Designing a nanobody against a DUF2249 domain

The starting design is a 113-residue nanobody that rests on the helices and an adjoining loop of a DUF2249 domain-containing protein from Oceanospirillaceae.

Target: MPQLVHIDVSELEPPEPMATVLKSLQQLESDAALRVYHRRQPFPLFKLLDEMGYAYHCIELNYSEFAIYIWLKNEESLHDFCYQAANQELAS

Starting binder: QVQLQESGGGLVQAGGSLRLSCAASGNTFAFDNMGWYRQAPGKEREFVAAIFPLDFTIYADSVKGRFTISRDNAKNTVYLQMNSLKPEDTAVYYCASLEYDYWGQGTQVTVSS

Folding the sequences together gives this model.
Amino acid sequence: MPQLVHIDVSELEPPEPMATVLKSLQQLESDAALRVYHRRQPFPLFKLLDEMGYAYHCIELNYSEFAIYIWLKNEESLHDFCYQAANQELAS
Amino acid sequence: QVQLQESGGGLVQAGGSLRLSCAASGNTFAFDNMGWYRQAPGKEREFVAAIFPLDFTIYADSVKGRFTISRDNAKNTVYLQMNSLKPEDTAVYYCASLEYDYWGQGTQVTVSS
Repeated sequence: MPQLVHIDVSELEPPEPMATVLKSLQQLESDAALRVYHRRQPFPLFKLLDEMGYAYHCIELNYSEFAIYIWLKNEESLHDFCYQAANQELAS
Repeated sequence: QVQLQESGGGLVQAGGSLRLSCAASGNTFAFDNMGWYRQAPGKEREFVAAIFPLDFTIYADSVKGRFTISRDNAKNTVYLQMNSLKPEDTAVYYCASLEYDYWGQGTQVTVSS
């Protein structure tokens, strides 16, 4: 089963959320995914993730509460894993 | 208002080195998350390197071990040291503020074989 690593950047201010996410991704195993809890949609981060070869899926949990699932684009099994995890999170 | 000005580009032979500079002026908070991009003719702009507070850096796989991003906060300047240059590194290099979508006008780097 793929590993899902969780971090919470919701109380951080720029530039810390972007830097924290990227630092966590550098330490992540290629067959693992990262789940980020954030207080907004970080569009600058999304742009950079795409440029670096990461896929992401952002869901809104509540007002100003977002979960962002991030994985390497070329790890096909992680796509379904992350979408399943996100759907389960939205159902709870 | 932020302005970014690249310099240091030029013509260099393969295996050579160049150092690019990006001087920033305006609101200094925009300079915490800074990056370098490049665009070759007919290709999409691609990420090269980024630098964050406390000198945390990241690099595209194609430049790891050859390029080093750094900065001098006293001068509001970001640098890209490019070593072991290859013809594939030929591009216009852009400095950017990653949080606020500010871009320089670019500096040409040409690596001849």

Numbering is sequential along each chain, not by an antibody scheme. All structures here, and all gains, losses and ties, are computed rather than measured.

The binder's CDR2 lays F52, F56 and I58 around target L22. Its P53, with D32 and N33 of CDR1, meets target P15. In CDR3, L98 touches target M18, E99 touches target P14, and D101 forms a salt bridge with target K47. From the framework, F47 covers target L48 and M52, while Y37 hydrogen-bonds to target E51. Every swap is in the binder and is judged against the baseline, the best design so far.

Trial 1. Following F52R and F56R, predicted binding is greatly reduced. F52 normally covers target M18, A19 and L22, and F56 covers target L22, K23 and Q26. The variant has no reliable pose, plausibly because charged groups replace rings over largely nonpolar surface.

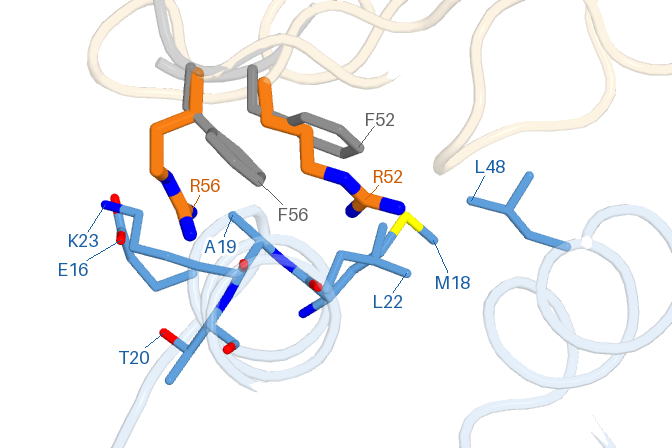
F52R and F56R overlaid on the baseline pose near target M18, L22 and K23, with old side chains gray, new ones orange and target residues blue. The close-ups each come from a single predicted structure, whose polar contacts are dashed; a bond that most other predictions lack is treated as absent in the text.

Trial 2. With I58T and D101E, binding would probably be compromised. Threonine offers target L22 and M52 less hydrocarbon than isoleucine, and glutamate lengthens the acid paired with target K47. The pose is uncertain, and either swap could be responsible.

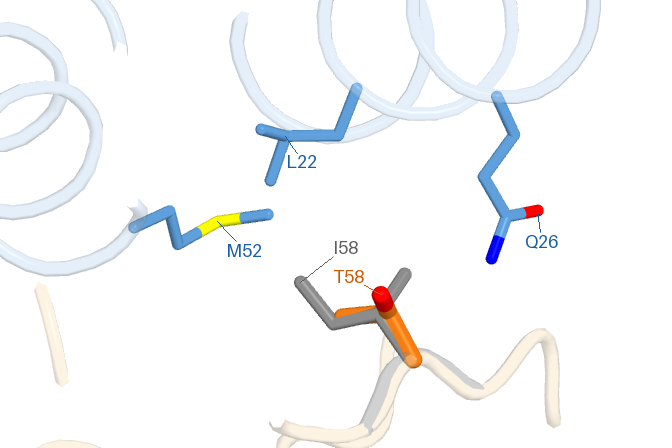
I58T overlaid on the baseline pose beside target L22, Q26 and M52.

Trial 3. For F52Y with D101E, predicted affinity falls far below the baseline. No dependable pose emerges. Tyrosine keeps the ring, but its hydroxyl may be hard to bury among target M18, A19 and L22. The accompanying acid swap could also contribute.

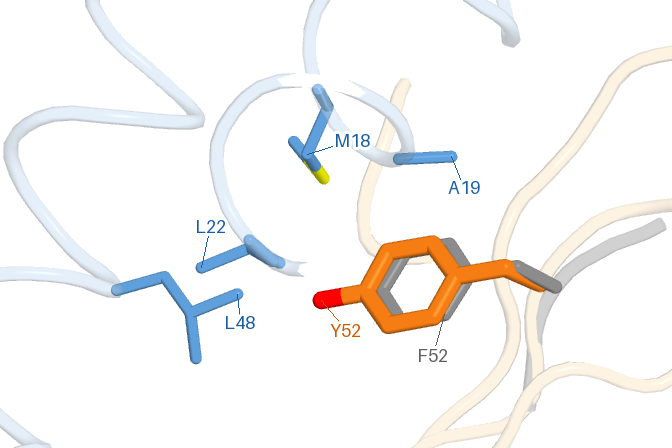
F52Y overlaid on the baseline pose among target M18, A19, L22 and L48.

Trial 4. The F52R, L98Y variant is expected to bind much less tightly, and cannot be placed with confidence. Both original residues touch target M18, so the added charge and bulk may spoil the fit around that methionine.

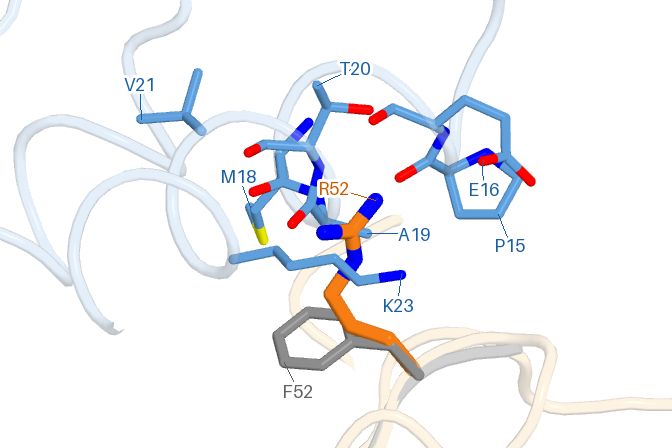
F52R overlaid on the baseline pose near target P15, M18 and A19.

Trial 5. After F56P and I58T, the binder likely binds far more loosely. Its position is unresolved. Both swaps shrink side chains that cover target L22, and proline may also distort the CDR2 backbone.

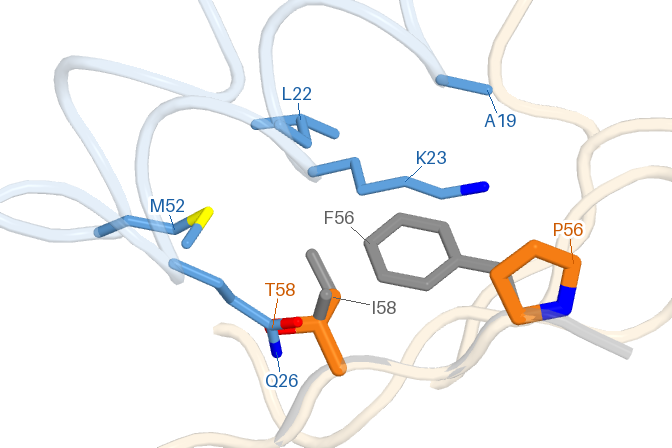
F56P and I58T overlaid on the baseline pose near target L22, K23, Q26 and M52.

Trial 6. Following D32T and Y100E, predicted binding is essentially unaltered. Position 32 goes from resting on target P15 to grazing it, and position 100 loses its faint touch on target P14. These contacts appear to contribute little. The baseline stays.

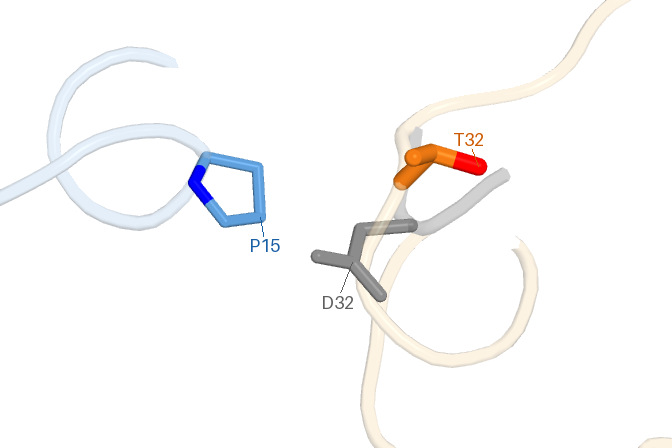
D32T beside target P15.

Trial 7. If E99D and D101G were made, binding would probably be about the same. The shorter acid at 99 meets target M18 instead of P14, and glycine gives up the salt bridge to target K47. That bridge seems dispensable, unless the new contact compensates. Neither swap is kept.

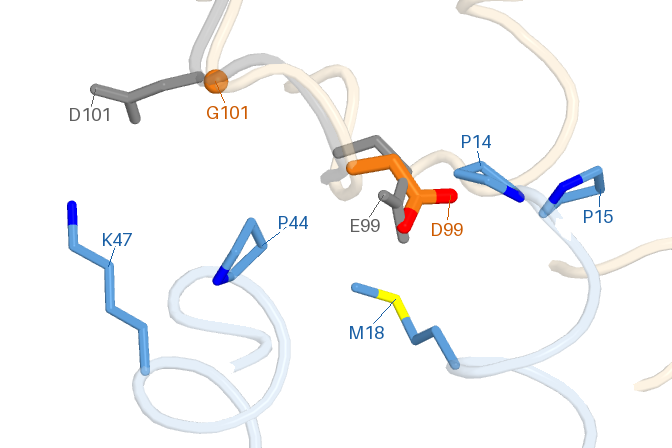
E99D and D101G near target P14, M18 and K47.

Trial 8. With N33S and L98G, computed affinity decreases, and no trustworthy pose is found. N33 normally touches target P15 and M18, and L98 also touches that methionine. Trimming both probably leaves it poorly covered.

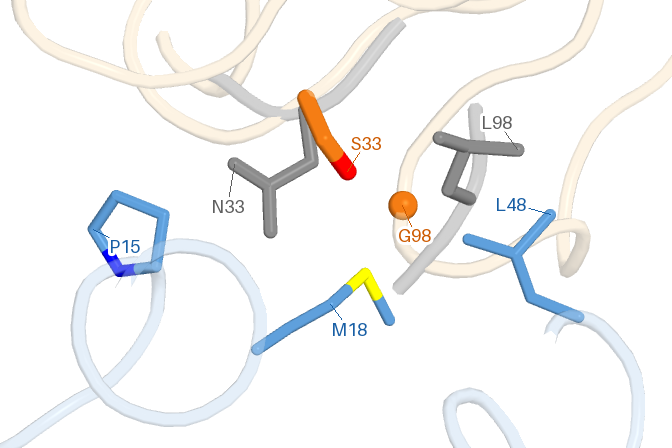
N33S and L98G overlaid on the baseline pose near target P15, M18 and L48.

Trial 9. The F56W, E99M variant is predicted to bind less tightly. Tryptophan may be too large for the space along target L22, K23 and Q26, while methionine removes a charge beside target P14. Without a firm pose, the cause remains open.

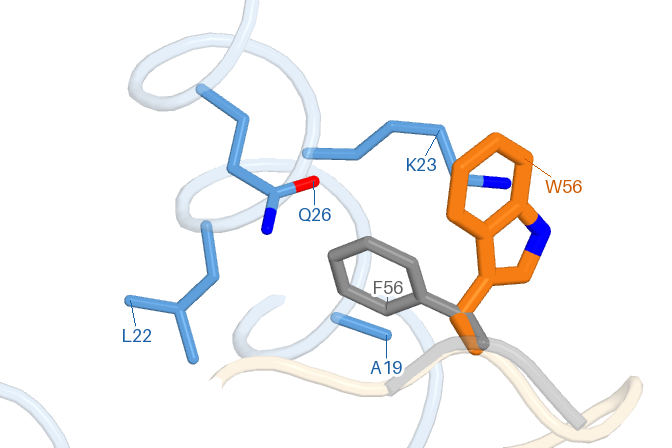
F56W overlaid on the baseline pose along target L22, K23 and Q26.

Trial 10. After I58R and E99P, the binder likely binds much more loosely. Arginine brings length and charge beside target L22 and M52, and proline constrains CDR3 near target P14. No convincing pose results, and the two effects cannot be separated.

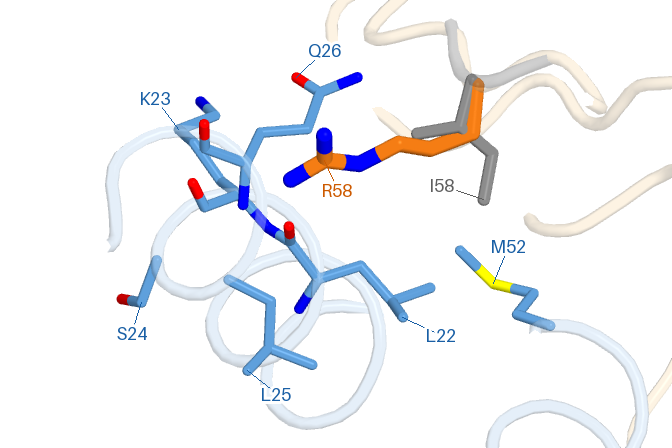
I58R overlaid on the baseline pose near target L22, Q26 and M52.

Trial 11. Following L54E and T57S, predicted binding is enhanced. Binder position 54 makes no lasting target contact before or after, and position 57 only brushes target Q26 in both forms. The contacts do not explain the gain. Both swaps enter the baseline.

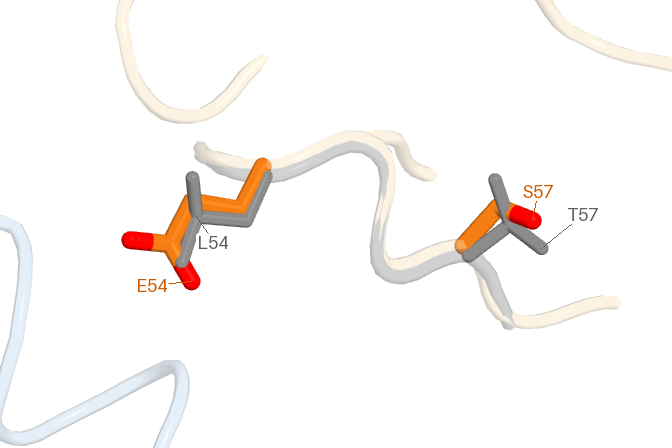
L54E and T57S, with no target residue close enough to be drawn.

Trial 12. With S57T and E99S, binding would probably be weakened. Position 57 loses its light touch on target Q26, and position 99 still skims target P15, M18 and P44 but no longer P14. Binder D32, N33 and P53 all stop packing against target P15, which may account for the loss.

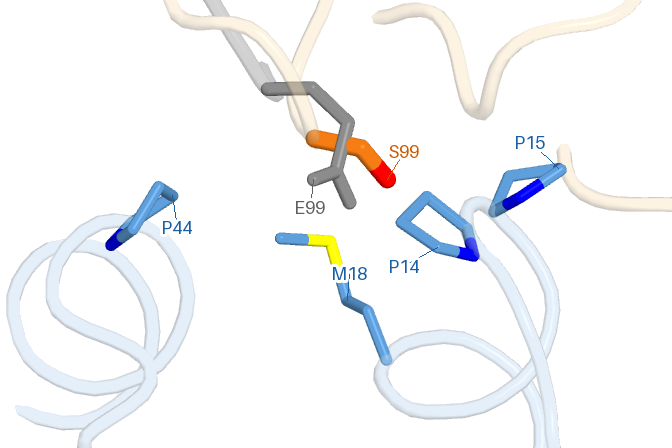
E99S near target P14, P15, M18 and P44.

Trial 13. For P53L with S57T, predicted affinity rises above the baseline. Leucine keeps target P15 and reaches E16, while T57 makes no stable contact. Binder F52 and L98 gain target L48, and binder E99 gains target P15 as N33 stops packing there. Broader nonpolar contact is a plausible cause. Both swaps are kept, restoring the original T57.

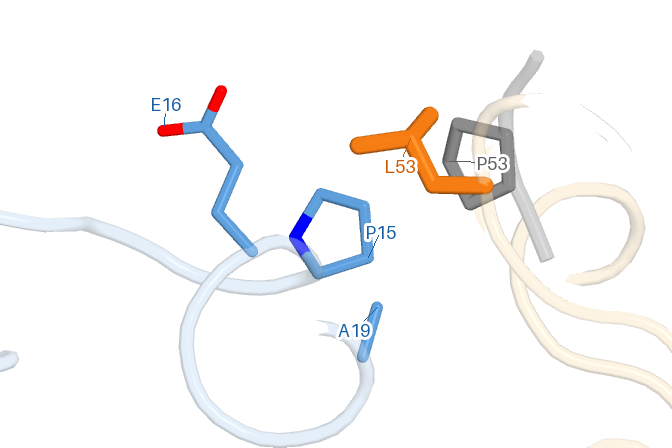
P53L beside target P15, E16 and A19.

Trial 14. The L53P, I58V variant is expected to bind less tightly. Proline gives up target E16, and valine holds target M52 but loses L22 and Q26. Binder N33 trades a hydrogen bond to the backbone of target P15 for simple packing, and binder F52 and L98 leave target L48. The shorter side chains seem to underfill the interface.

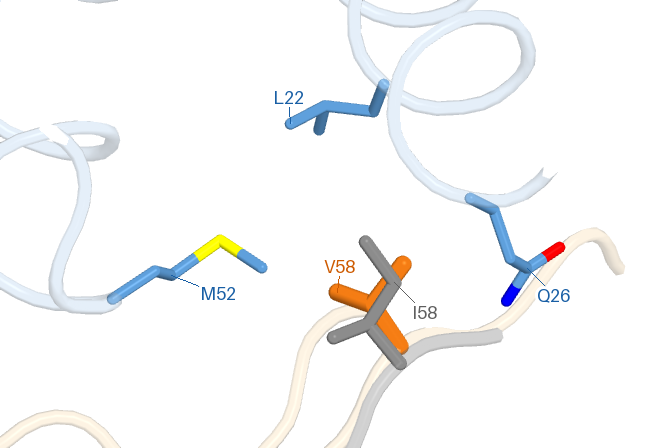
I58V beside target L22, Q26 and M52.

Trial 15. After F52V and E99F, the binder likely binds far more loosely, with no credible pose. Valine probably cannot span target M18, A19, L22 and L48 as the ring does, and phenylalanine at 99 may crowd target P15 and M18.

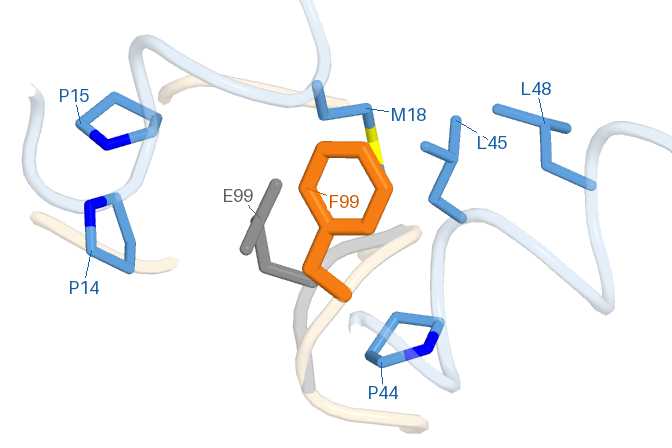
E99F overlaid on the baseline pose near target P15, M18 and P44.

Trial 16. Following L53Y and I58R, predicted binding is enhanced. Tyrosine retains target P15 and E16 and adds a hydrogen bond to E16. Arginine still lies against target Q26 and M52, but exchanges packing on target L22 for hydrogen bonds to its backbone and to target Y54. Binder E99 stops packing on target P15. The new bonds may explain the gain, and both swaps are kept. Since I58R also appears in trial 10, that loss probably reflects E99P or the different CDR2 around the arginine.

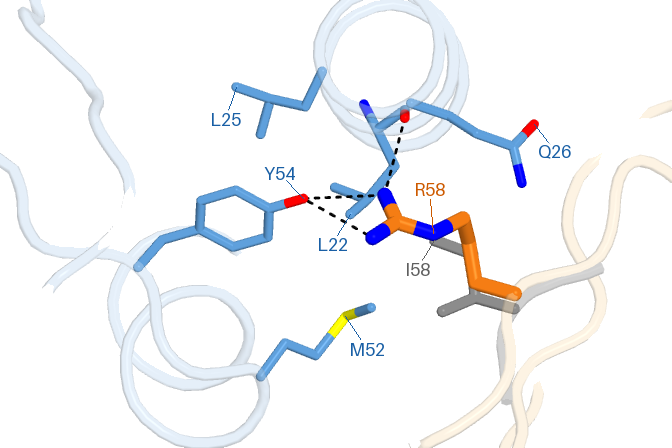
I58R among target L22, Q26, M52 and Y54.

This last variant is the best overall. It differs from the start by P53Y, L54E and I58R, has a confidently modelled interface, and is predicted to bind far better.

Final binder: QVQLQESGGGLVQAGGSLRLSCAASGNTFAFDNMGWYRQAPGKEREFVAAIFYEDFTRYADSVKGRFTISRDNAKNTVYLQMNSLKPEDTAVYYCASLEYDYWGQGTQVTVSS

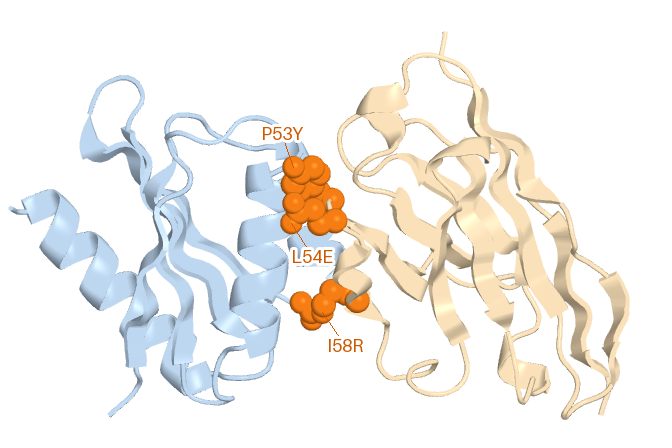
The final complex, with the target pale blue, the binder pale orange and side chains that differ from the start as orange spheres.

The predictions favor a nonpolar center, with binder F52, F56 and L98 covering target M18, L22 and L48. Framework F47 and Y37 support it, though neither is tested. Around the edge, they favor side chains that both pack and hydrogen-bond: binder N33 at target P15, binder Y53 at target E16, and binder R58 at target Y54 and the L22 backbone. Binder E54 comes along without a clear structural role, while positions 32, 100 and 101 tolerate some change.

The predictions argue against replacing either CDR2 phenylalanine, shortening position 58, trimming N33 and L98 together, or removing the acid at 99. Because every trial pairs its swaps, these are leanings rather than rules for single residues.